# An antibody Fv against a bacterial DUF6504 domain-containing protein

The binder, an antibody Fv, covers a group of β-strands on a bacterial DUF6504 domain-containing protein, along with a neighbouring loop and both ends of the target chain. All structures and binding outcomes here are computed, and none has been measured.

Target: MTFETIDEPIEVITYFDKKQMKPIRFRWRDRAYRVAAINGIWYDIKGRNREYHFHVATRESGSFELIYDSGDFVWKLGRVCLDD

Starting Fv: VH: DVQLQESGPSLVKPSQTLSLTCSVTGDSITYGYWSWIRKFPGNRLEYMGYVSSSGNAYYNPSLKSRISITRDTSKNQYYLDLNSVTTEDTATYYCANVFQFYWGQGTLVTVSA VL: DIVLTQSPATLSVTPGNSVSLSCRASQSVSKPLHWYQQKSHESPRLLIKYADQLESGIPSRFRGRGRGTRFRLSINSVETEDFGMYFCQQLYDFPLTFGGGTKLEIK

A model of the two together, with the target as the first chain:
């Protein structure tokens, strides 16, 4: 089983705590997912902006890469590892 | 603090099954990727596989169908079974959660007649 | 499988000098590339995560850089405790492979 590239926009409930940003829950293809652990945070430079990557495990199963584009203020789902 | 500890036999005969237990304290194995990794003589590291939050496992193709990784969340333990071992399987075995950067102390398993 | 090639295999250095270790991936691994130090009879010690993030408690003489397929670990003014094995590991795609290692030894 490997990570698969999805690259789709998603809706993310995000928590800000003293200038920290954390995804809490997201919706993908009409299913809701609850973040159970943040396994990693990193960023890439995209022009003059940053793309923030959140590697998360969810309570609903699987591992997800949630990507926040600081220039457009949107979230997308990058890669997933679905445990089927 | 999170601790991972390997346990099991240090000597296994060829053709037998190598069975190891990882006991985890300080964190729940319900979520995340709980892995087995081994280091061969000569310092080569091999990622063997993991068991995930769904209870499903993923195995390095290099181990083909010889490997099984399972878990028991009620005991907060996960397990390695490696079948049909040969002397080439002599290594130090680590349990690890590499996404959280947790490592056990490692246990040397020697495969010898 | 993503192959990580580390070079050189062995690096001999006099303490006080600086070194740079290479890790090259057979295909892009983006930023999830991590550096470990491992001394004899010890578990791997995380030095650098996500190519360039220094782990808490690791001396600032260690520095990582790179993304994609080319990564480097630099050690400024090597100290005697720095000798040992260095491994890179990618967490981009399964299996989560390791490089073959670089042995840092005293000259």

Numbering is sequential along each chain. Binder residues are marked VH or VL, and unmarked residues belong to the target. Each variant is made from, and compared with, the template: the best design up to that point.

## The strands around Asn39

For the variant with VH S54R and VH F99E, predicted affinity relative to the template falls. In the template, VH Ser54 in CDR-H2 rests against Asp83, and VH Phe99 in CDR-H3 packs on Asn39 and His55. The variant cannot be placed reliably on the target. Putting a charge where a ring was packed is a plausible cost, but the swaps cannot be judged separately.

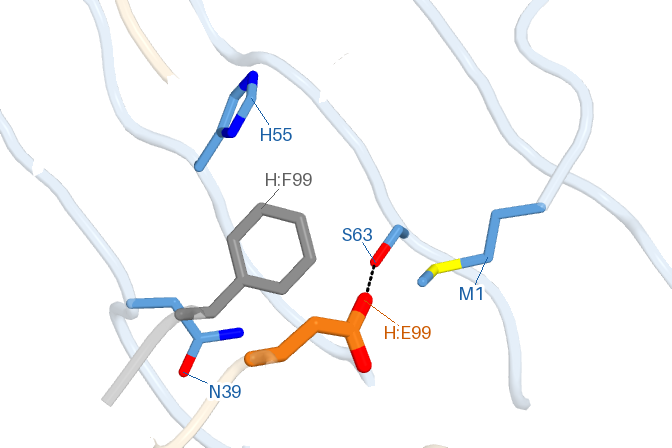
VH F99E near Met1, Asn39, His55 and Ser63, with the old side chain gray, the new one orange and target residues blue. Only one of the repeated predictions is pictured each time, with dashes for its possible hydrogen bonds; the discussion ignores those that don't recur across predictions.

The sequence containing VH F99H and VL Y50L is predicted to bind far more loosely. VL Tyr50, in CDR-L2, hydrogen-bonds to the Asn39 backbone and lies against Gly40 and Trp42. Leucine offers neither a hydroxyl nor a flat face, while histidine is smaller and more polar than VH Phe99. No dependable pose emerges, and either swap could be responsible.

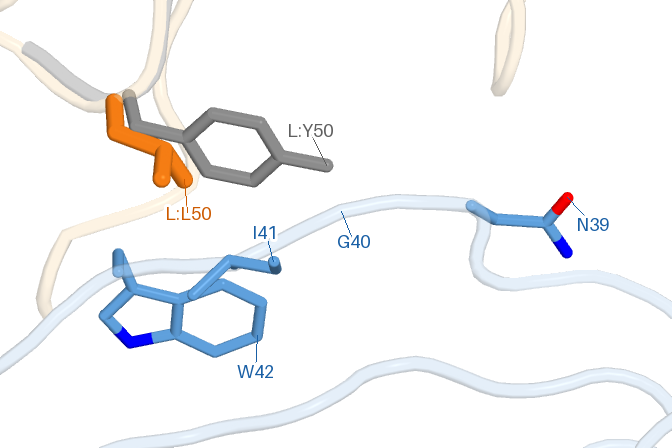
VL Y50L, overlaid on the template's pose, with Asn39, Gly40, Ile41 and Trp42.

## Arg79 and the flanks of the site

VL Y92E greatly weakens predicted binding. VL Tyr92, in CDR-L3, packs on Arg79 and hydrogen-bonds to it through its own backbone. Glutamate might seem a natural partner for arginine, yet the variant's position on the target becomes uncertain. This suggests that the ring's broad surface is worth more here than an opposite charge.

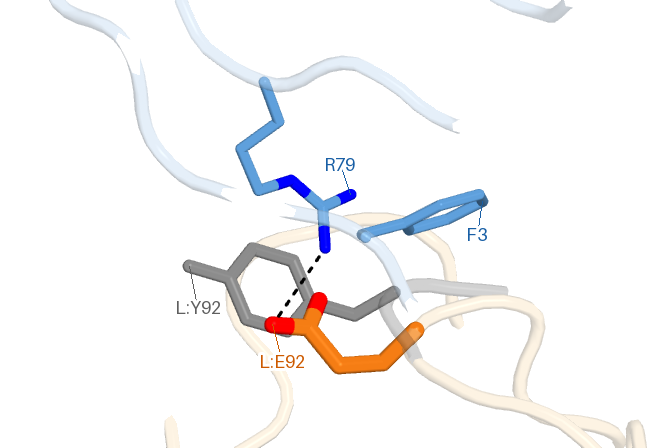
VL Y92E with Phe3 and Arg79.

With VH S53Y and VL S30N, computed affinity drops sharply. VH Ser53 only brushes Thr58, Ser61, Gly62 and Asp83, and VL Ser30 in CDR-L1 grazes Trp42 and Asp44. A tyrosine may be too bulky for the space by the target loop, though without a trustworthy pose or separate swaps that remains a guess.

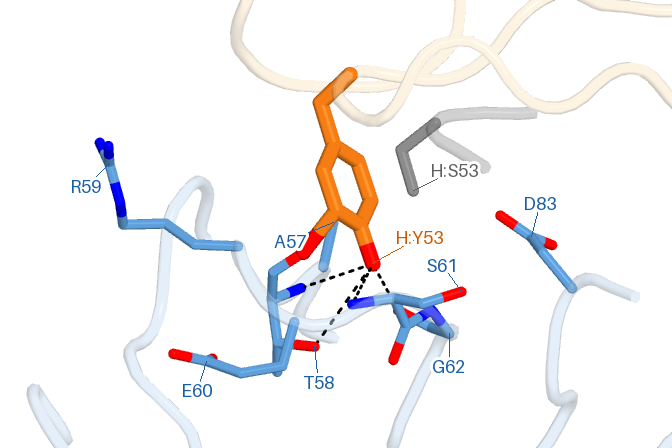
VH S53Y beside the stretch from Ala57 to Gly62, and Asp83.

The sequence containing VL P32K is expected to bind much more loosely. VL Pro32 packs on Trp42, and the lysine variant has no well-defined docking. Proline provides a compact nonpolar surface and restrains CDR-L1, so a flexible, charged replacement probably sacrifices both.

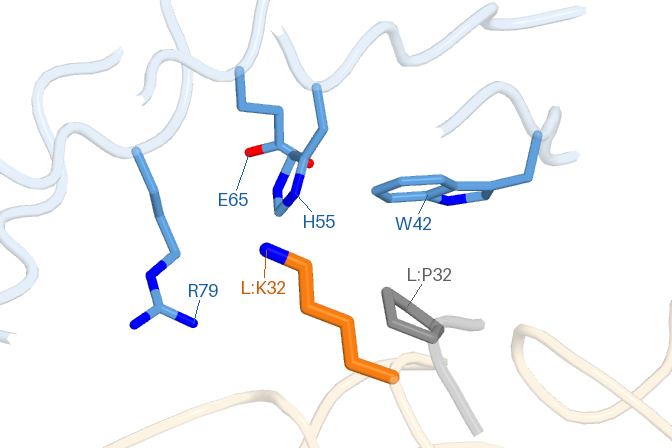
VL P32K with Trp42, His55, Glu65 and Arg79.

Together, VH Y33R and VL Y50V severely weaken modelled binding. VH Tyr33, in CDR-H1, packs on Ser63 and hydrogen-bonds to it, while short, branched valine is unlikely to cover Gly40 and Trp42 as VL Tyr50 does. Both chains give up an interface ring and the pose becomes unreliable, leaving each swap's share unknown.

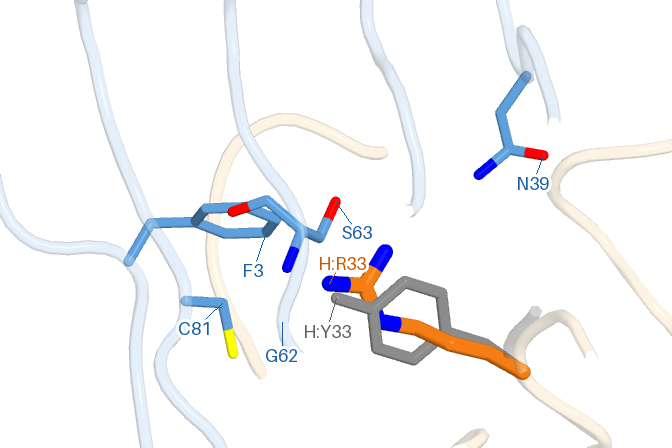
VH Y33R, overlaid on the template's pose, with Phe3, Asn39, Gly62, Ser63 and Cys81.

For the VL Y92L variant, predicted affinity falls, though less steeply than with glutamate. Again there is no secure placement. Leucine could in principle keep the backbone hydrogen bond to Arg79 and some nonpolar packing, so the loss points to the tyrosine side chain itself, perhaps its flat face against the arginine.

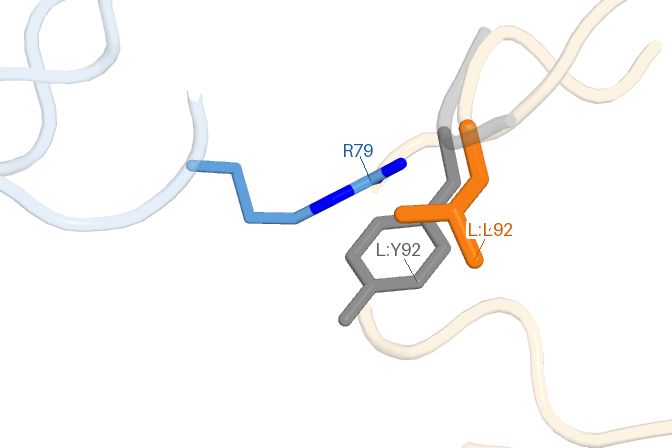
VL Y92L next to Arg79.

## Around Met1, His55 and Phe3

The sequence containing VH Y50H and VH S54K is predicted to bind more tightly, and it becomes the template. VH Tyr50 has only glancing contact with Met1, Cys81 and Asp83, whereas the smaller histidine packs on Met1. At VH position 54, serine's contact with Asp83 gives way to lysine lying against Ser61. A better fit at either place could account for the gain.

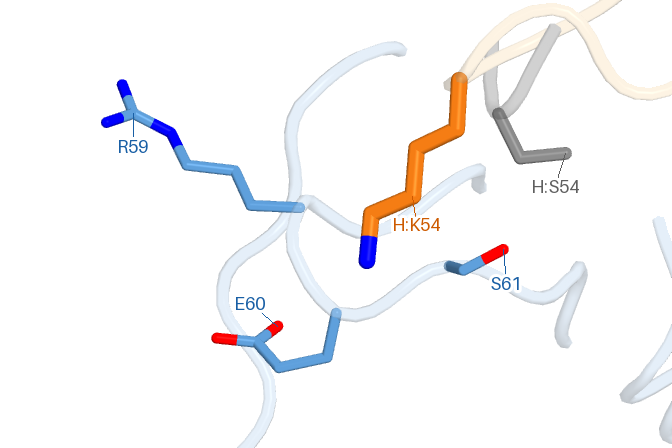
VH S54K with Arg59, Glu60 and Ser61, the previous binder overlaid on the new pose.

VH F99M weakens predicted binding by a wide margin. With the phenyl ring gone from Asn39 and His55, no convincing pose is found. Methionine is hydrophobic and similar in size, so this lone swap suggests that the site needs a rigid, flat shape as well as nonpolar bulk.

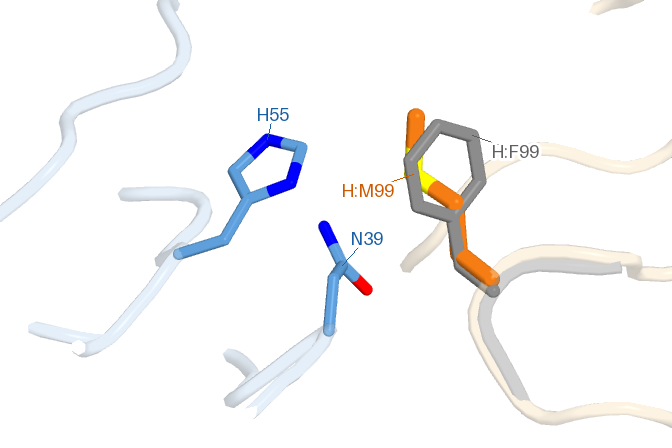
VH F99M, overlaid on the template's pose, with Asn39 and His55.

For the variant with VL S30N and VL D93N, modelled affinity rises, and both swaps are carried forward. VL Asp93 only skims Phe3, but the asparagine hydrogen-bonds to Arg79. VL Asn30 lightly touches Trp42, where this template's serine has no steady contact. In the other chain, VH Tyr33 gains packing on His55 and hydrogen bonds to His55 and Asp84, so part of the benefit may come from the whole Fv settling differently. VL S30N is evidently tolerable, which casts more suspicion on its earlier partner, VH S53Y.

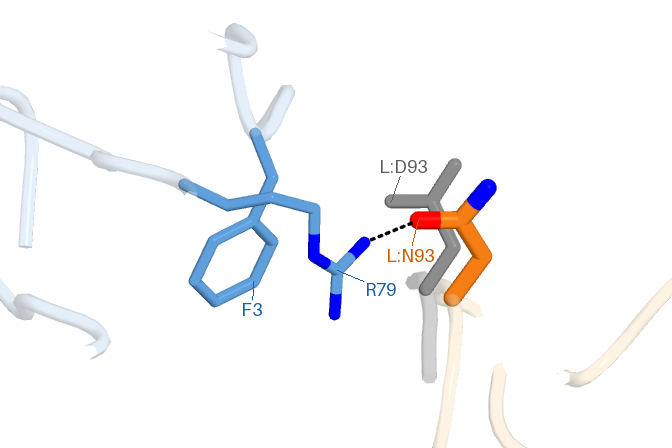
VL D93N with Phe3 and Arg79.

## Tyrosines over Ser63 and Trp42

The sequence containing VH Y33F and VL Y92H is computed to bind far more loosely. VH Tyr33 now packs on Met1, Asn39, His55 and Asp84 and hydrogen-bonds to His55, Ser63 and Asp84. Phenylalanine lacks the hydroxyl for such bonding, and histidine presents a smaller ring to Arg79 than VL Tyr92. The variant's pose is doubtful, and both changes may contribute.

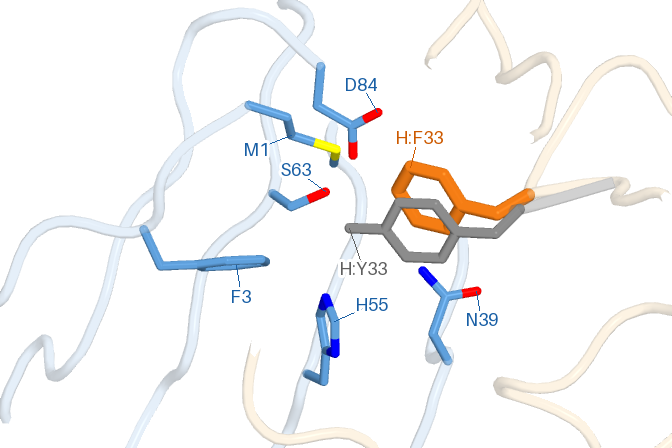
VH Y33F, overlaid on the template's pose, with Met1, Phe3, Asn39, His55, Ser63 and Asp84.

Combining VH H50Y with VL Y50F greatly weakens predicted binding. The first swap reverts the histidine that packs on Met1, and the second removes the hydroxyl from a ring lying on Trp42. No reliable complex results. VL Tyr50 makes no hydrogen bond to the target in this template and phenylalanine should be able to pack similarly, so the contacts do not readily explain so large a loss.

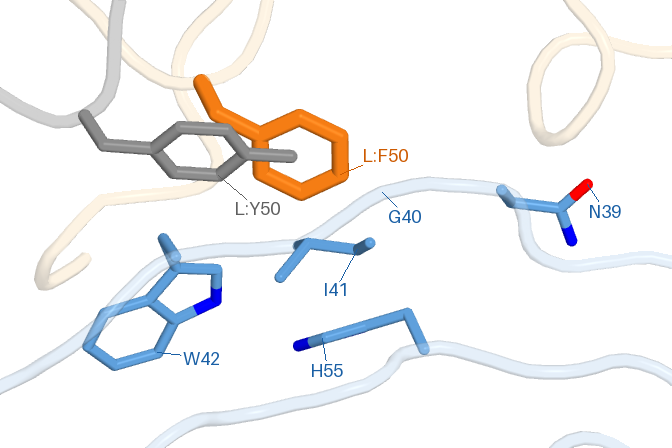
VL Y50F with Asn39, Gly40, Ile41, Trp42 and His55.

## The Arg59 loop and adjoining strands

For the VH K54H variant, expected affinity rises, making it the new template. The lysine packs on Ser61, whereas histidine hydrogen-bonds to the backbone of Arg59. Since nothing else is swapped, the gain belongs to this position. A compact, largely neutral ring probably holds a bond to the loop more easily than a flexible cation near an arginine.

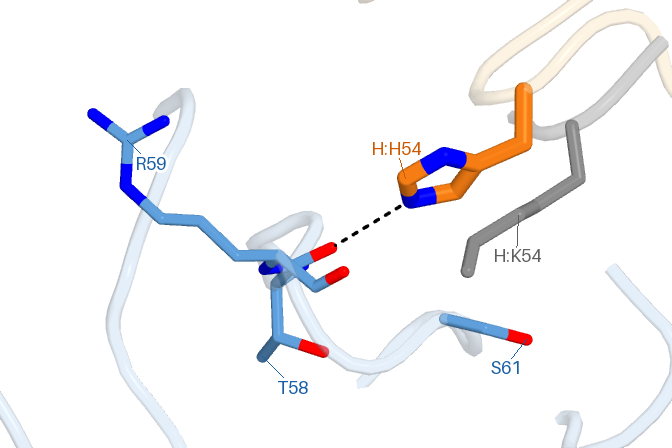
VH K54H with Thr58, Arg59 and Ser61.

The sequence containing VH G32V and VH F99W is predicted to bind much more loosely. Valine packs on Asn39, which VH Gly32 only brushes. Tryptophan also packs on Asn39 but loses the His55 contact of VH Phe99. VH Tyr33 loses its packing and hydrogen bond with His55 too, and VL Tyr50 comes off Ile41. The added bulk seems to crowd Asn39 and push neighbouring residues out of position.

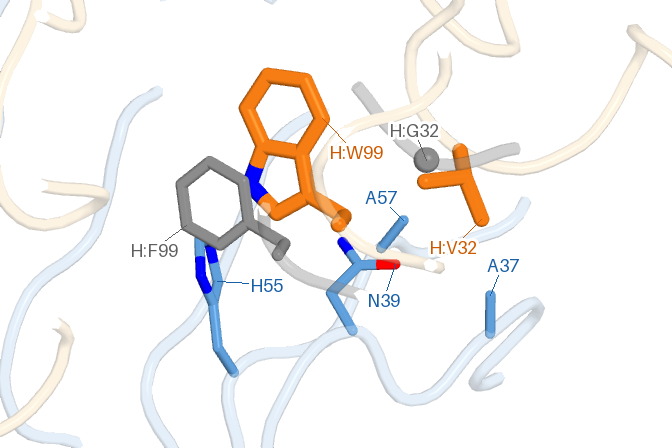
VH F99W and VH G32V with Ala37, Asn39, His55 and Ala57.

VH G32L with VH F99H sharply weakens computed binding. Leucine adds a sizeable side chain where glycine sits near Asn39, and histidine replaces the phenyl ring on Asn39 and His55. The variant cannot be docked with any certainty. Crowding may again be involved, although VH F99H also appears in an earlier large loss.

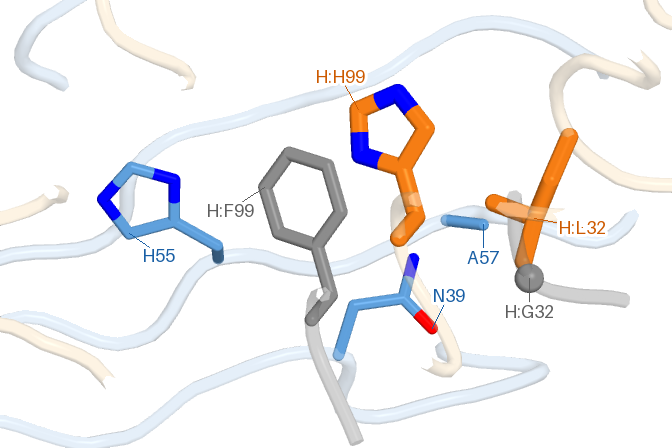
VH F99H and VH G32L with Asn39, His55 and Ala57.

For the variant with VH H54S and VL N30S, both returns to starting residues, predicted affinity falls. VH Ser54 loses the bond to the Arg59 backbone and merely grazes Ser61 and Asp84, while VL Ser30 loses the light touch on Trp42. The hydrogen bonds from VH Ser52 to Asp84 and from VL Asn93 to Arg79 also disappear. New packing of VH Tyr31 on Arg59 and VL Tyr50 on Gly40 apparently does not compensate.

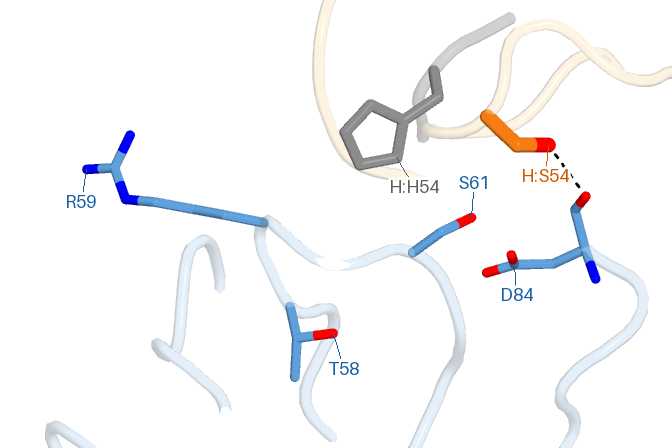
VH H54S with Thr58, Arg59, Ser61 and Asp84.

The sequence containing VH Y31W and VL L91S is predicted to bind more tightly, and both swaps are kept. VH Tyr31 packs on Ala36 and Ala37, and the broader tryptophan covers both while reaching Arg59. Neither leucine nor serine at VL position 91 has steady contact with the target. The tryptophan is thus the likelier source of the gain, though an indirect effect of VL L91S cannot be excluded.

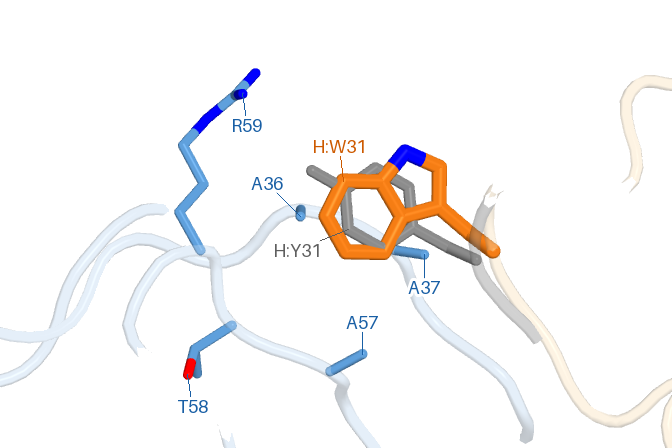
VH Y31W with Ala36, Ala37, Ala57, Thr58 and Arg59.

## The interface as a whole

That last variant is the best design, with a confidently modelled interface and predicted binding far stronger than the starting Fv's. It carries VH Y31W, Y50H and S54H, together with VL S30N, L91S and D93N.

Final Fv: VH: DVQLQESGPSLVKPSQTLSLTCSVTGDSITWGYWSWIRKFPGNRLEYMGHVSSHGNAYYNPSLKSRISITRDTSKNQYYLDLNSVTTEDTATYYCANVFQFYWGQGTLVTVSA VL: DIVLTQSPATLSVTPGNSVSLSCRASQSVNKPLHWYQQKSHESPRLLIKYADQLESGIPSRFRGRGRGTRFRLSINSVETEDFGMYFCQQSYNFPLTFGGGTKLEIK

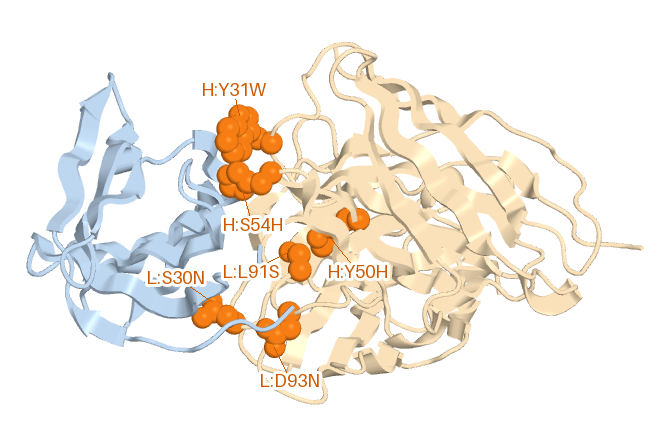
The final complex, with the target pale blue, the binder pale orange and side chains that differ from the start as orange spheres.

The predictions favor a core of ring-shaped side chains: VH Phe99 on His55, VL Tyr92 on Arg79 and VL Pro32 on Trp42, each supported by swaps made alone. They also favor keeping VH Tyr33, bonded to His55, Ser63 and Asp84, and VL Tyr50 on Trp42, though these are only ever replaced alongside another swap.

Around that core, the predictions favor largely neutral side chains that reach a specific partner. The clearest case is histidine at VH 54, which in the final model bonds to the Thr58 and Arg59 backbone. Paired swaps support tryptophan at VH 31 over Ala36, Ala37 and Arg59, histidine at VH 50 against Met1, and asparagines at VL 30 and VL 93 bonding to Trp42 and Arg79.

On these predictions, the changes to avoid are trading core rings for flexible or charged side chains, even an acid facing Arg79, and probably adding bulk at VH 32, VH 53 or VH 99.